Q: The target is a RidA family protein from a Clostridiales bacterium: MKREIIQLEEANSVAPVSPAVRVGDLIFVSGQVGFDNHNKCYYGDDIETQARGAMENLKEVLEASGSDMDHLVKVSIYLTDINDFPVVNGIYKEYIHEPYPARICYGIADIFIGGLVEIEAVAVTGD

The starting nanobody, numbered sequentially along its chain, is: QVQLQESGGGLVQAGGSLRLSCAVSGSLNSGSLVGWYRQAPGKQREFVASITSSGRTKYRDSVKGRFTISRDNAKNTVYLQMNSLKPEDTAVYYCNARLLISRFSQDTEEYWGQGTQVTVSS

Backbone model:
Amino acid sequence: MKREIIQLEEANSVAPVSPAVRVGDLIFVSGQVGFDNHNKCYYGDDIETQARGAMENLKEVLEASGSDMDHLVKVSIYLTDINDFPVVNGIYKEYIHEPYPARICYGIADIFIGGLVEIEAVAVTGD
Amino acid sequence: QVQLQESGGGLVQAGGSLRLSCAVSGSLNSGSLVGWYRQAPGKQREFVASITSSGRTKYRDSVKGRFTISRDNAKNTVYLQMNSLKPEDTAVYYCNARLLISRFSQDTEEYWGQGTQVTVSS
Repeated sequence: MKREIIQLEEANSVAPVSPAVRVGDLIFVSGQVGFDNHNKCYYGDDIETQARGAMENLKEVLEASGSDMDHLVKVSIYLTDINDFPVVNGIYKEYIHEPYPARICYGIADIFIGGLVEIEAVAVTGD
Repeated sequence: QVQLQESGGGLVQAGGSLRLSCAVSGSLNSGSLVGWYRQAPGKQREFVASITSSGRTKYRDSVKGRFTISRDNAKNTVYLQMNSLKPEDTAVYYCNARLLISRFSQDTEEYWGQGTQVTVSS
């Protein structure tokens, strides 16, 4: 199977990363932070706004990739403070419903430029 | 565009204090990290301290408890308060700003000041 590189119309990335890569029916989504692409900053400095922004950004990339939040296979959640999990989990449940994807969540040392949460995912194409 | 201007360097005796300032021209936002690096003659530039837009700080271990980074958003200025200075702190101190430019966490733009000399005599 060949790789299909998913592009976002507004992306002006200088980093060596694709928004997502599709291989057959599988879609691998790069880590999403709570960045407001319109205002070119984080949506806010708190975990609630960054987590909500990250989920919205994930949704956007999935939809651009021929998928959606209902076709997630695996979600990986990275937190700079594991004690933020209850807030992130509450927001997660607003976007992701049964049947749930596989999930991992754990604390990490840092996320670039003061990020509090980063989310990557694997999905399948929707039909 | 972001431009950085350092000030506050100088000569001080060991045990003394200095306060460095980094005046930022342009707007910093929630996707910004401002910090201080230093370079002694014949050495590589090394991280000293950083502060996020929300006020989260990080420090090089050798300066923890002696140096304090702070941010005055009204003046668009970041400060490094350096106490209990040692001869080993002698270096050119550079202000650095790194701004996130996309939803991909490594997608950043970086800006440097011209540096300010700090000399600690014994």

A: All structures and shifts in binding here are computed predictions, unconfirmed by measurement.

Q: What does the first candidate, L33N/R56L/F104I, do?

A: Leu33 rests against target Ile113, Arg56 grazes the target around Asp110, and Phe104 contacts target Leu8, Pro19 and Ser30. Predicted binding is about the same, so the starting design remains the baseline. Asn33 still meets Ile113, Leu56 has no steady partner, and Ile104 lies against target Val17 and Pro19, a patch that seems to accept different hydrophobic shapes.

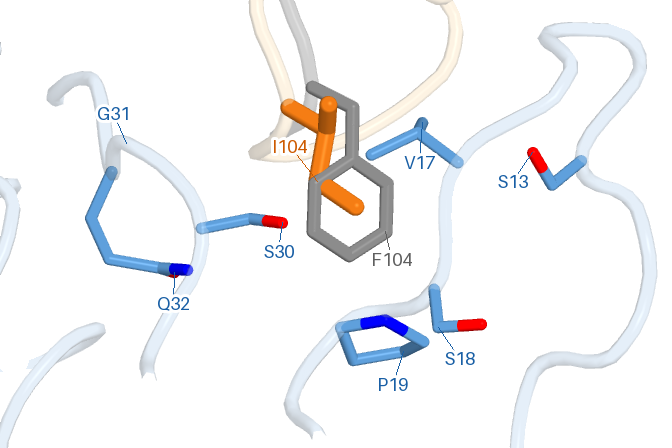
F104I is shown near target Val17 and Pro19, with the old side chain gray, the new one orange and target residues blue. Only one of the repeated predictions is pictured each time, with dashes for its possible hydrogen bonds; the text counts only contacts that most of the models share.

Q: How about S53A/S102N?

A: Ser53 in CDR2 hydrogen-bonds to target Asp45, while Ser102 in CDR3 brushes target Phe35. The pair is predicted to weaken binding. No reliable pose emerges, but alanine lacks the hydroxyl that bonds to Asp45, which may contribute.

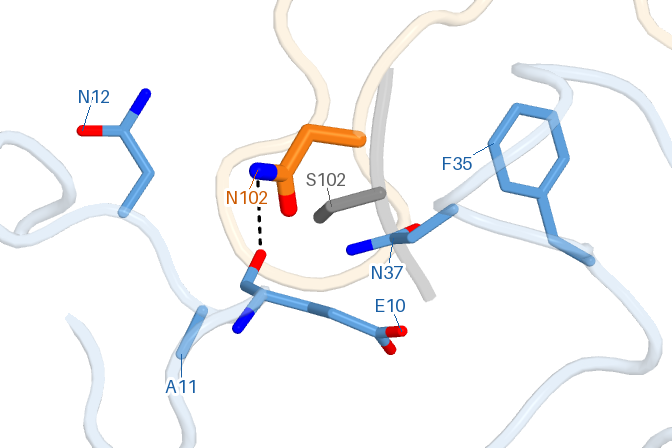
S102N is shown with target Glu10, Phe35 and Asn37.

Q: What happens with L33E/F104W?

A: Leu33 again starts on target Ile113, and Phe104 on target Leu8, Pro19 and Ser30. This candidate is predicted to strengthen binding and becomes the baseline. Glu33 keeps the Ile113 contact, while Trp104 spreads over target Val17, Ser18 and Pro19 and hydrogen-bonds to Glu10. Binder Arg56 also settles against target Thr80. The indole's broad face and NH donor may suit this partly polar patch, though neither change is isolated.

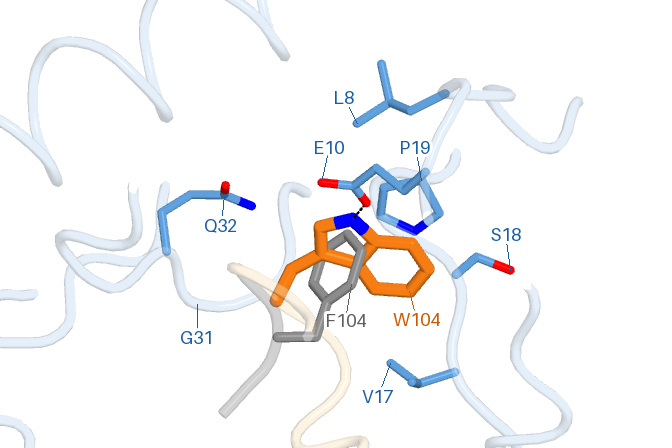
F104W is shown among target Glu10, Val17, Ser18 and Pro19.

Q: And S30L/L100S?

A: Binder Ser30 in CDR1 hydrogen-bonds to target Asp45 and shares a backbone bond with Tyr42. Leu100 nestles against target Phe35, Tyr42 and Ile113. Together the changes are predicted to diminish binding. Leu30 keeps the backbone bond, but binder positions 30 and 53 both lose Asp45, and Ser100 loses Tyr42. A small polar residue probably covers that hydrophobic cluster poorly.

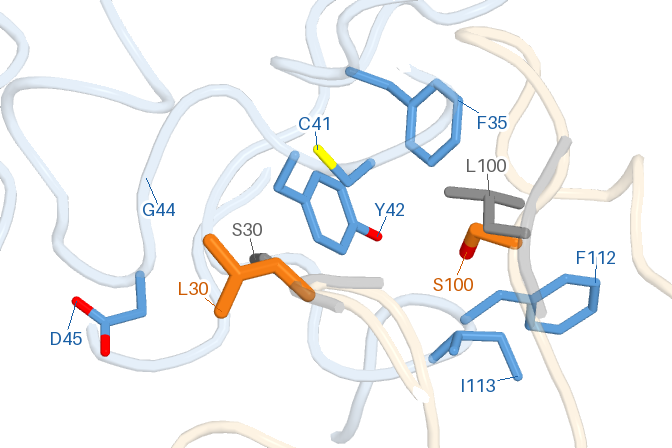
S30L and L100S appear with target Phe35, Tyr42, Asp45 and Ile113.

Q: What follows from R98K/R103D?

A: Arg98 leans on target Ile113. Arg103 forms salt bridges with target Glu10 and Glu60, hydrogen-bonds to Asn57 and the Val33 backbone, and touches Phe35. The candidate is predicted to weaken binding sharply. There is no dependable pose, but an aspartate between two glutamates would likely be repelled.

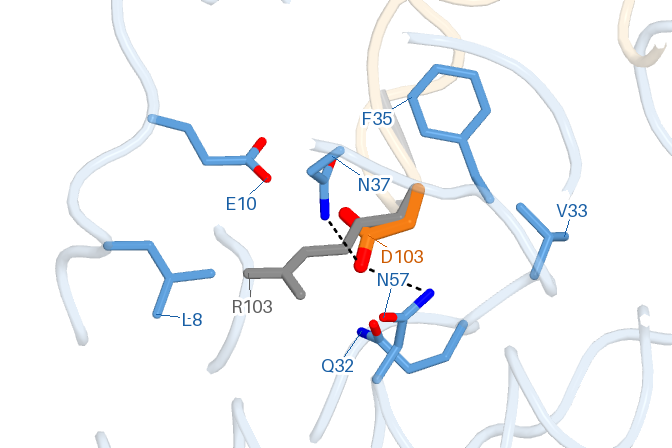
R103D is shown with target Glu10, Val33, Phe35 and Asn57.

Q: How does G31L/S53G/S54N fare?

A: Binder Gly31 skims target Tyr42 and Ile113, while Ser53 bonds to target Asp45 and Ser54 rests against it. These changes are predicted to diminish binding. Asn54 keeps Asp45 and bonds to the backbone of target Gly114, but Leu31 and Gly53 make no lasting contact, and binder Asn29 leaves target Cys41. Losing the Ser53 hydroxyl is again a plausible cost.

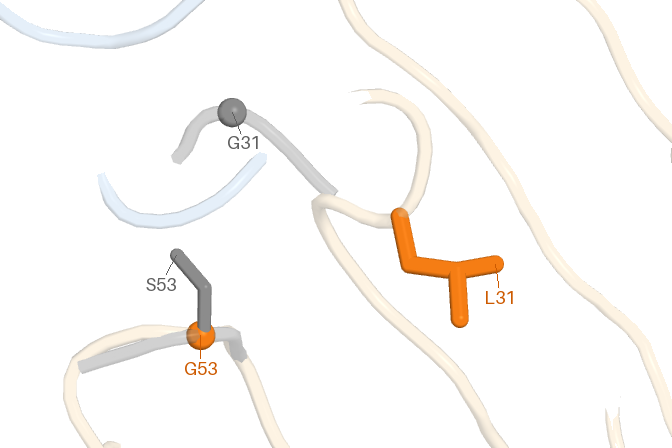
G31L and S53G are shown with the old binder laid onto the new pose and no target residue close enough to draw.

Q: What about R103N/D107F?

A: Arg103 pairs with the two target glutamates, and Asp107 hydrogen-bonds to target Ser13. Binding is predicted to weaken. Asn103 bonds to target Gln32 and Asn37, and Phe107 reaches target Ala11, Val17 and Pro19. Those gains probably cannot repay the loss of both salt bridges and of binder Ser53's bond to Asp45.

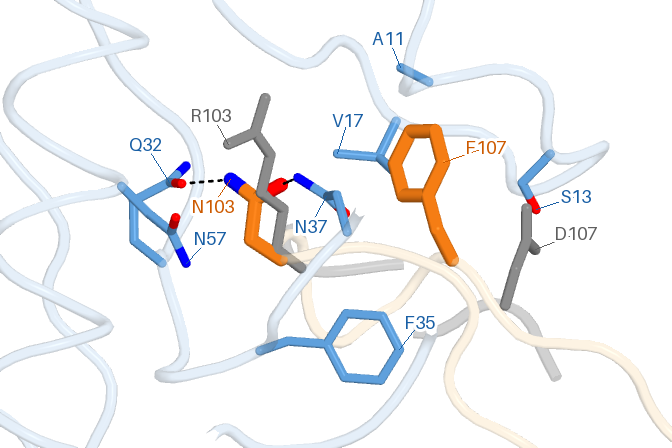
R103N and D107F appear with target Ser13, Val17, Gln32 and Asn37.

Q: Where does S30Y/S53R/S105W lead?

A: Binder Ser30 and Ser53 both bond to target Asp45, and Ser105 lightly touches target Ser13, Ala15 and Val17. The candidate is predicted to leave binding roughly unchanged, so the baseline stays. Tyr30 lies along target Cys41 through Asp45, Arg53 forms a salt bridge with Asp45, and Trp105 meets target Phe112. Lost contacts with target Ile113 and the Val33 backbone may cancel these gains.

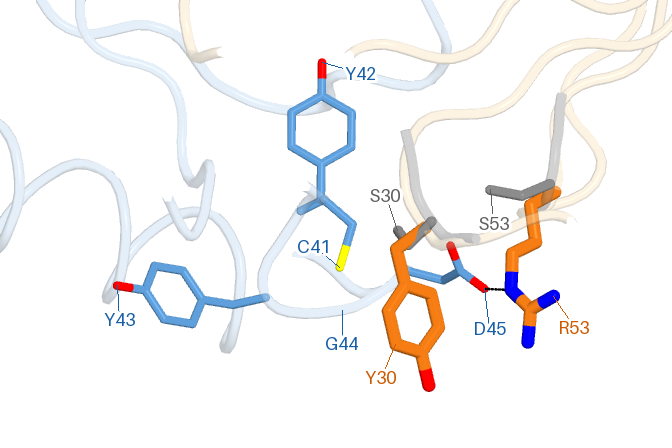
S30Y and S53R are shown along target Cys41 through Asp45.

Q: What does S30W/L100I/S102A do?

A: Binder Ser30 holds target Tyr42 and Asp45, Leu100 sits on the hydrophobic cluster, and Ser102 grazes target Glu10, Val33 and Phe35. The combination is predicted to diminish binding. Ile100 keeps the same partners and Ala102 stays peripheral. Trp30 covers Asp45 without hydrogen-bonding to it, and binder Ser53 loses its bond too, which is the likeliest cost.

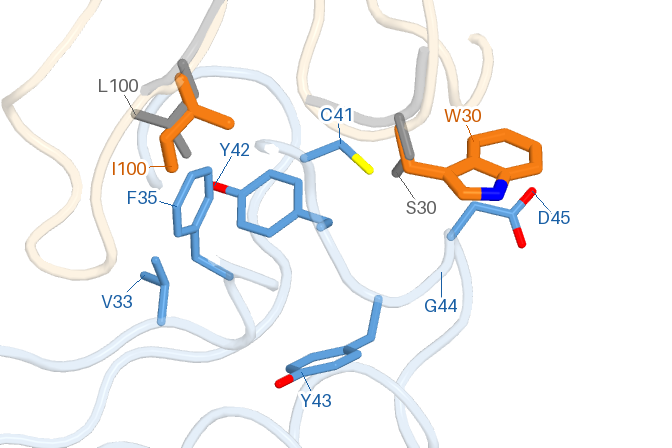
L100I and S30W appear with target Phe35, Tyr42 and Asp45.

Q: And T52I/S105W/D107S?

A: Thr52 contacts target Gly114, Ser105 sits loosely near target Ala15, and Asp107 bonds to target Ser13. This set is predicted to weaken binding. Ile52 keeps Gly114 and Trp105 presses on Ala15, but Ser107 finds no stable partner. Binder Arg103 loses its links to target Glu10 and Val33, so the changes may displace CDR3.

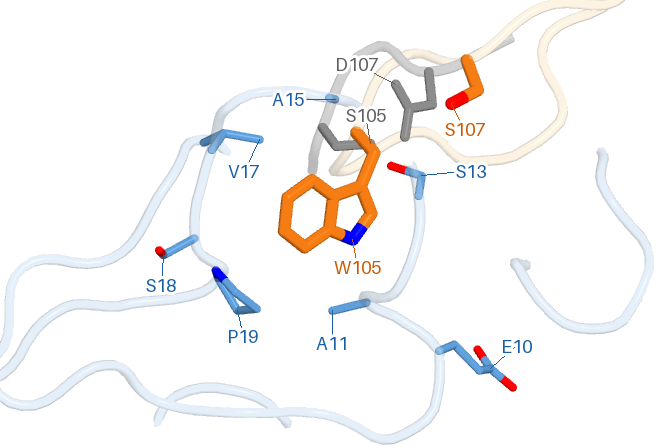
S105W and D107S are shown near target Ser13, Ala15 and Val17.

Q: How does G31V/T52Y/R103H turn out?

A: Binder Gly31 is just within reach of target Tyr42 and Ile113, Thr52 meets target Gly114, and Arg103 bridges the target glutamates. Binding is predicted to diminish greatly, and no trustworthy pose results. Histidine is shorter and mostly neutral, so it probably cannot replace arginine, though added bulk at the other positions could also matter.

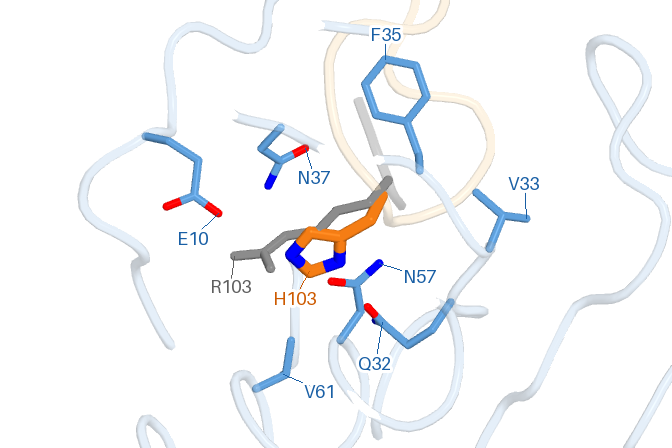
R103H is shown with target Glu10, Phe35 and Asn57.

Q: What comes of N29S/R98L/W104F?

A: Asn29 touches target Cys41, Arg98 touches target Ile113, and Trp104 bonds to target Glu10 while covering Val17 through Pro19. Binding is predicted to hold about level, and the baseline is kept. Ser29 and Leu98 preserve their contacts, with Ser29 adding a bond to the backbone of target Lys40. Phe104 lies on target Pro19, Ser30 and Gln32. Either tryptophan's hydrogen bond matters little or the other changes compensate.

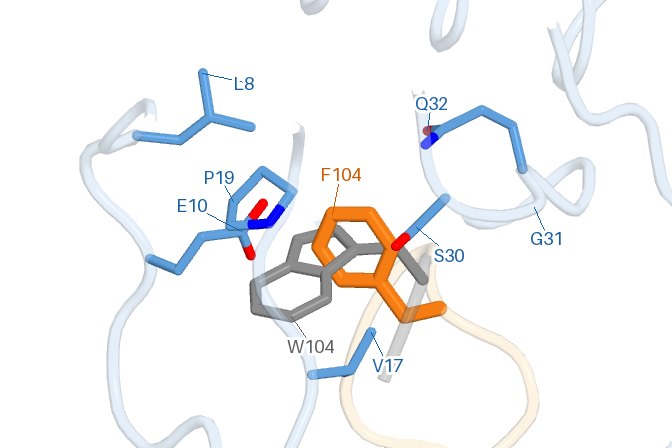
W104F appears with target Glu10, Pro19, Ser30 and Gln32.

Q: What about S54K/I101P?

A: Ser54 rests on target Asp45, and Ile101 brushes target Asn12, Phe35 and Lys40. The pair is predicted to weaken binding severely. Without a reliable pose, contacts cannot explain why. Proline may distort CDR3, or lysine may fit poorly despite the nearby negative charge.

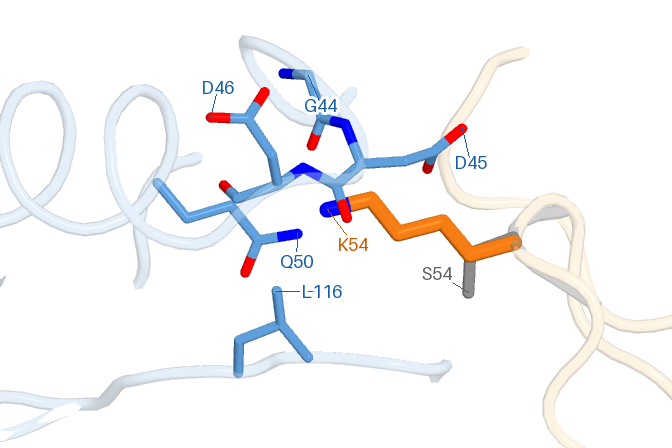
S54K is shown near target Asp45 and Leu116, with the variant laid onto the earlier design's pose.

Q: How does N29Q/S54T/I101V compare?

A: Asn29 contacts target Cys41, Ser54 contacts target Asp45, and Ile101 only skims the target around Lys40. This candidate is predicted to boost binding and becomes the baseline. Gln29 keeps Cys41, Thr54 adds target Gly114 and Leu116, and the Val101 backbone bonds to Lys40. Binder Arg56 gains target Asp110, although Arg103 loses its bond to target Val33. Threonine's extra methyl may fill space beside Leu116, but the gain belongs to the set.

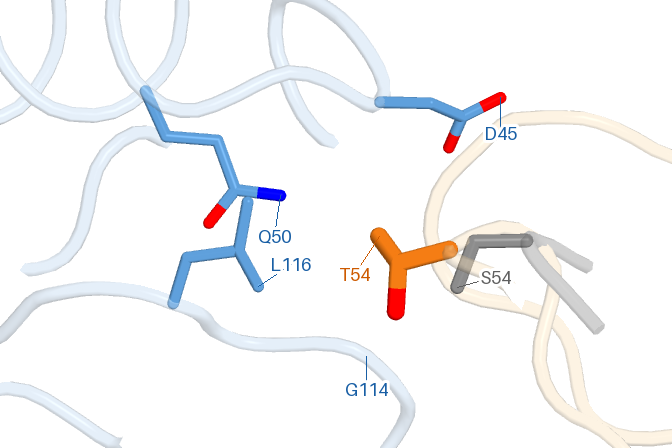
S54T is shown with target Asp45, Gly114 and Leu116.

Q: What happens with L99F/D107S/T108A?

A: In this baseline Leu99 has no steady contact, Asp107 only grazes target Val14, and Thr108 lies on target Ile113. The changes are predicted to strengthen binding greatly, and all are carried forward. Ser107 bonds to target Ser13, Ala108 meets target Phe112, and Phe99 has no steady partner. Binder Gln29, Arg103 and Trp104 gain hydrogen bonds to target Lys40, Val33 and Glu10, respectively. CDR3 may seat better as a whole, but D107S also appears in an earlier candidate predicted to weaken binding, so any benefit from it seems to depend on context.

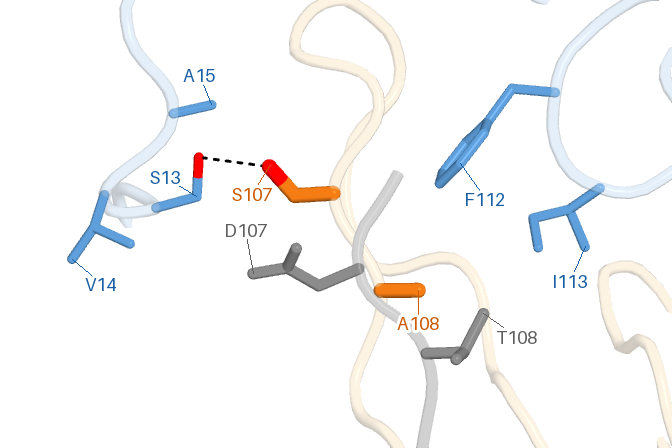
D107S and T108A appear with target Ser13, Phe112 and Ile113.

Q: And S30Y/G31M?

A: Binder Ser30 touches target Tyr42 and bonds to Asp45, while neighboring Gly31 makes only glancing contact. This pair is predicted to diminish binding steeply. Met31 occupies target Cys41 and Tyr42, Tyr30 hardly reaches the target, and binder Gln29 and Ser53 lose their holds. Tyr30 is tolerated earlier alongside Arg53 and Trp105, so two adjacent bulky residues may be what dislodges CDR1.

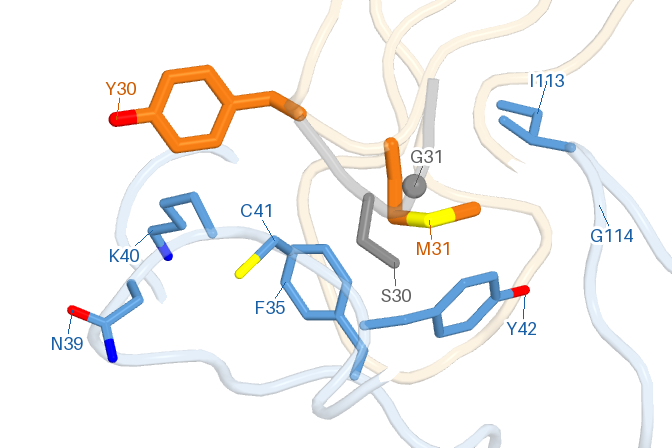
G31M and S30Y are shown with target Lys40, Cys41 and Tyr42.

Q: What does T54W/V101I/R103K do?

A: Thr54 fits against target Asp45, Gly114 and Leu116, Val101 brushes the target around Lys40, and Arg103 bridges target Glu10 and Glu60. The candidate is predicted to weaken binding greatly. Ile101 makes a backbone bond to Lys40, but Lys103 keeps only the Glu60 salt bridge. Trp54 leaves Gly114 and Leu116 for target Tyr42 and Gly44, and CDR1 loses contacts. Crowding by tryptophan and the loss of arginine's broad guanidinium group could both contribute.

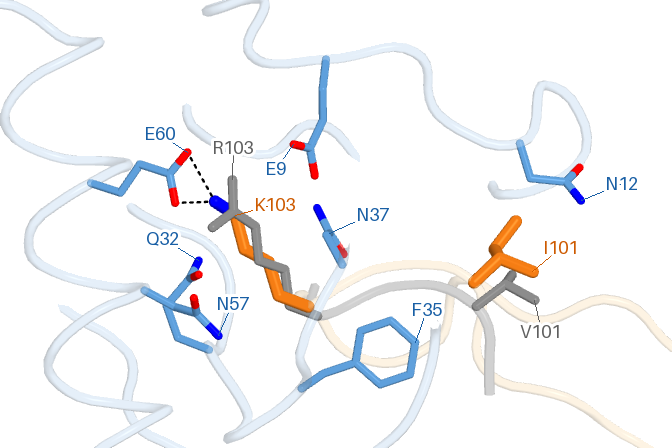
R103K and V101I appear with target Phe35, Asn37, Asn57 and Glu60.

Q: Which design is best overall?

A: It carries N29Q/L33E/S54T/L99F/I101V/F104W/D107S/T108A, which together are predicted to boost binding greatly over the start. Its sequence is: QVQLQESGGGLVQAGGSLRLSCAVSGSLQSGSEVGWYRQAPGKQREFVASITSTGRTKYRDSVKGRFTISRDNAKNTVYLQMNSLKPEDTAVYYCNARFLVSRWSQSAEEYWGQGTQVTVSS

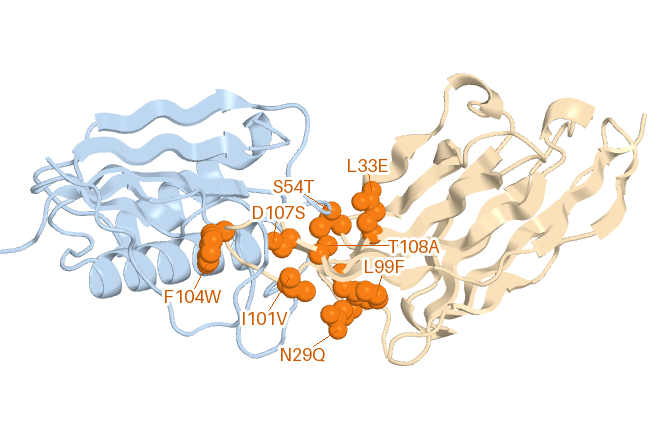
The final complex is shown with the target pale blue, the binder pale orange and side chains that differ from the start as orange spheres.

Q: What does this target want from a binder?

A: In CDR3, the predictions favor arginine at 103 to reach both target Glu10 and Glu60, and leucine at 100 against target Phe35, Tyr42, Phe112 and Ile113. Position 104 suits a hydrophobic side chain over target Pro19, with tryptophan also able to bond to Glu10. Small residues at 107 and 108 are favored in combination with Phe99.

In CDR1 and CDR2, they favor hydrogen-bond donors for target Asp45, supplied by binder Ser30 and Ser53. A compact threonine at 54 fits beside target Gly114 and Leu116, while binder Arg56 and Lys58 offer positive charge to target Asp110.

The predictions argue against replacing binder Arg103, leaving target Asp45 without a polar partner, adding bulk at binder positions 31 or 54, or putting proline at 101. Because every candidate combines changes, each of these preferences is an inference.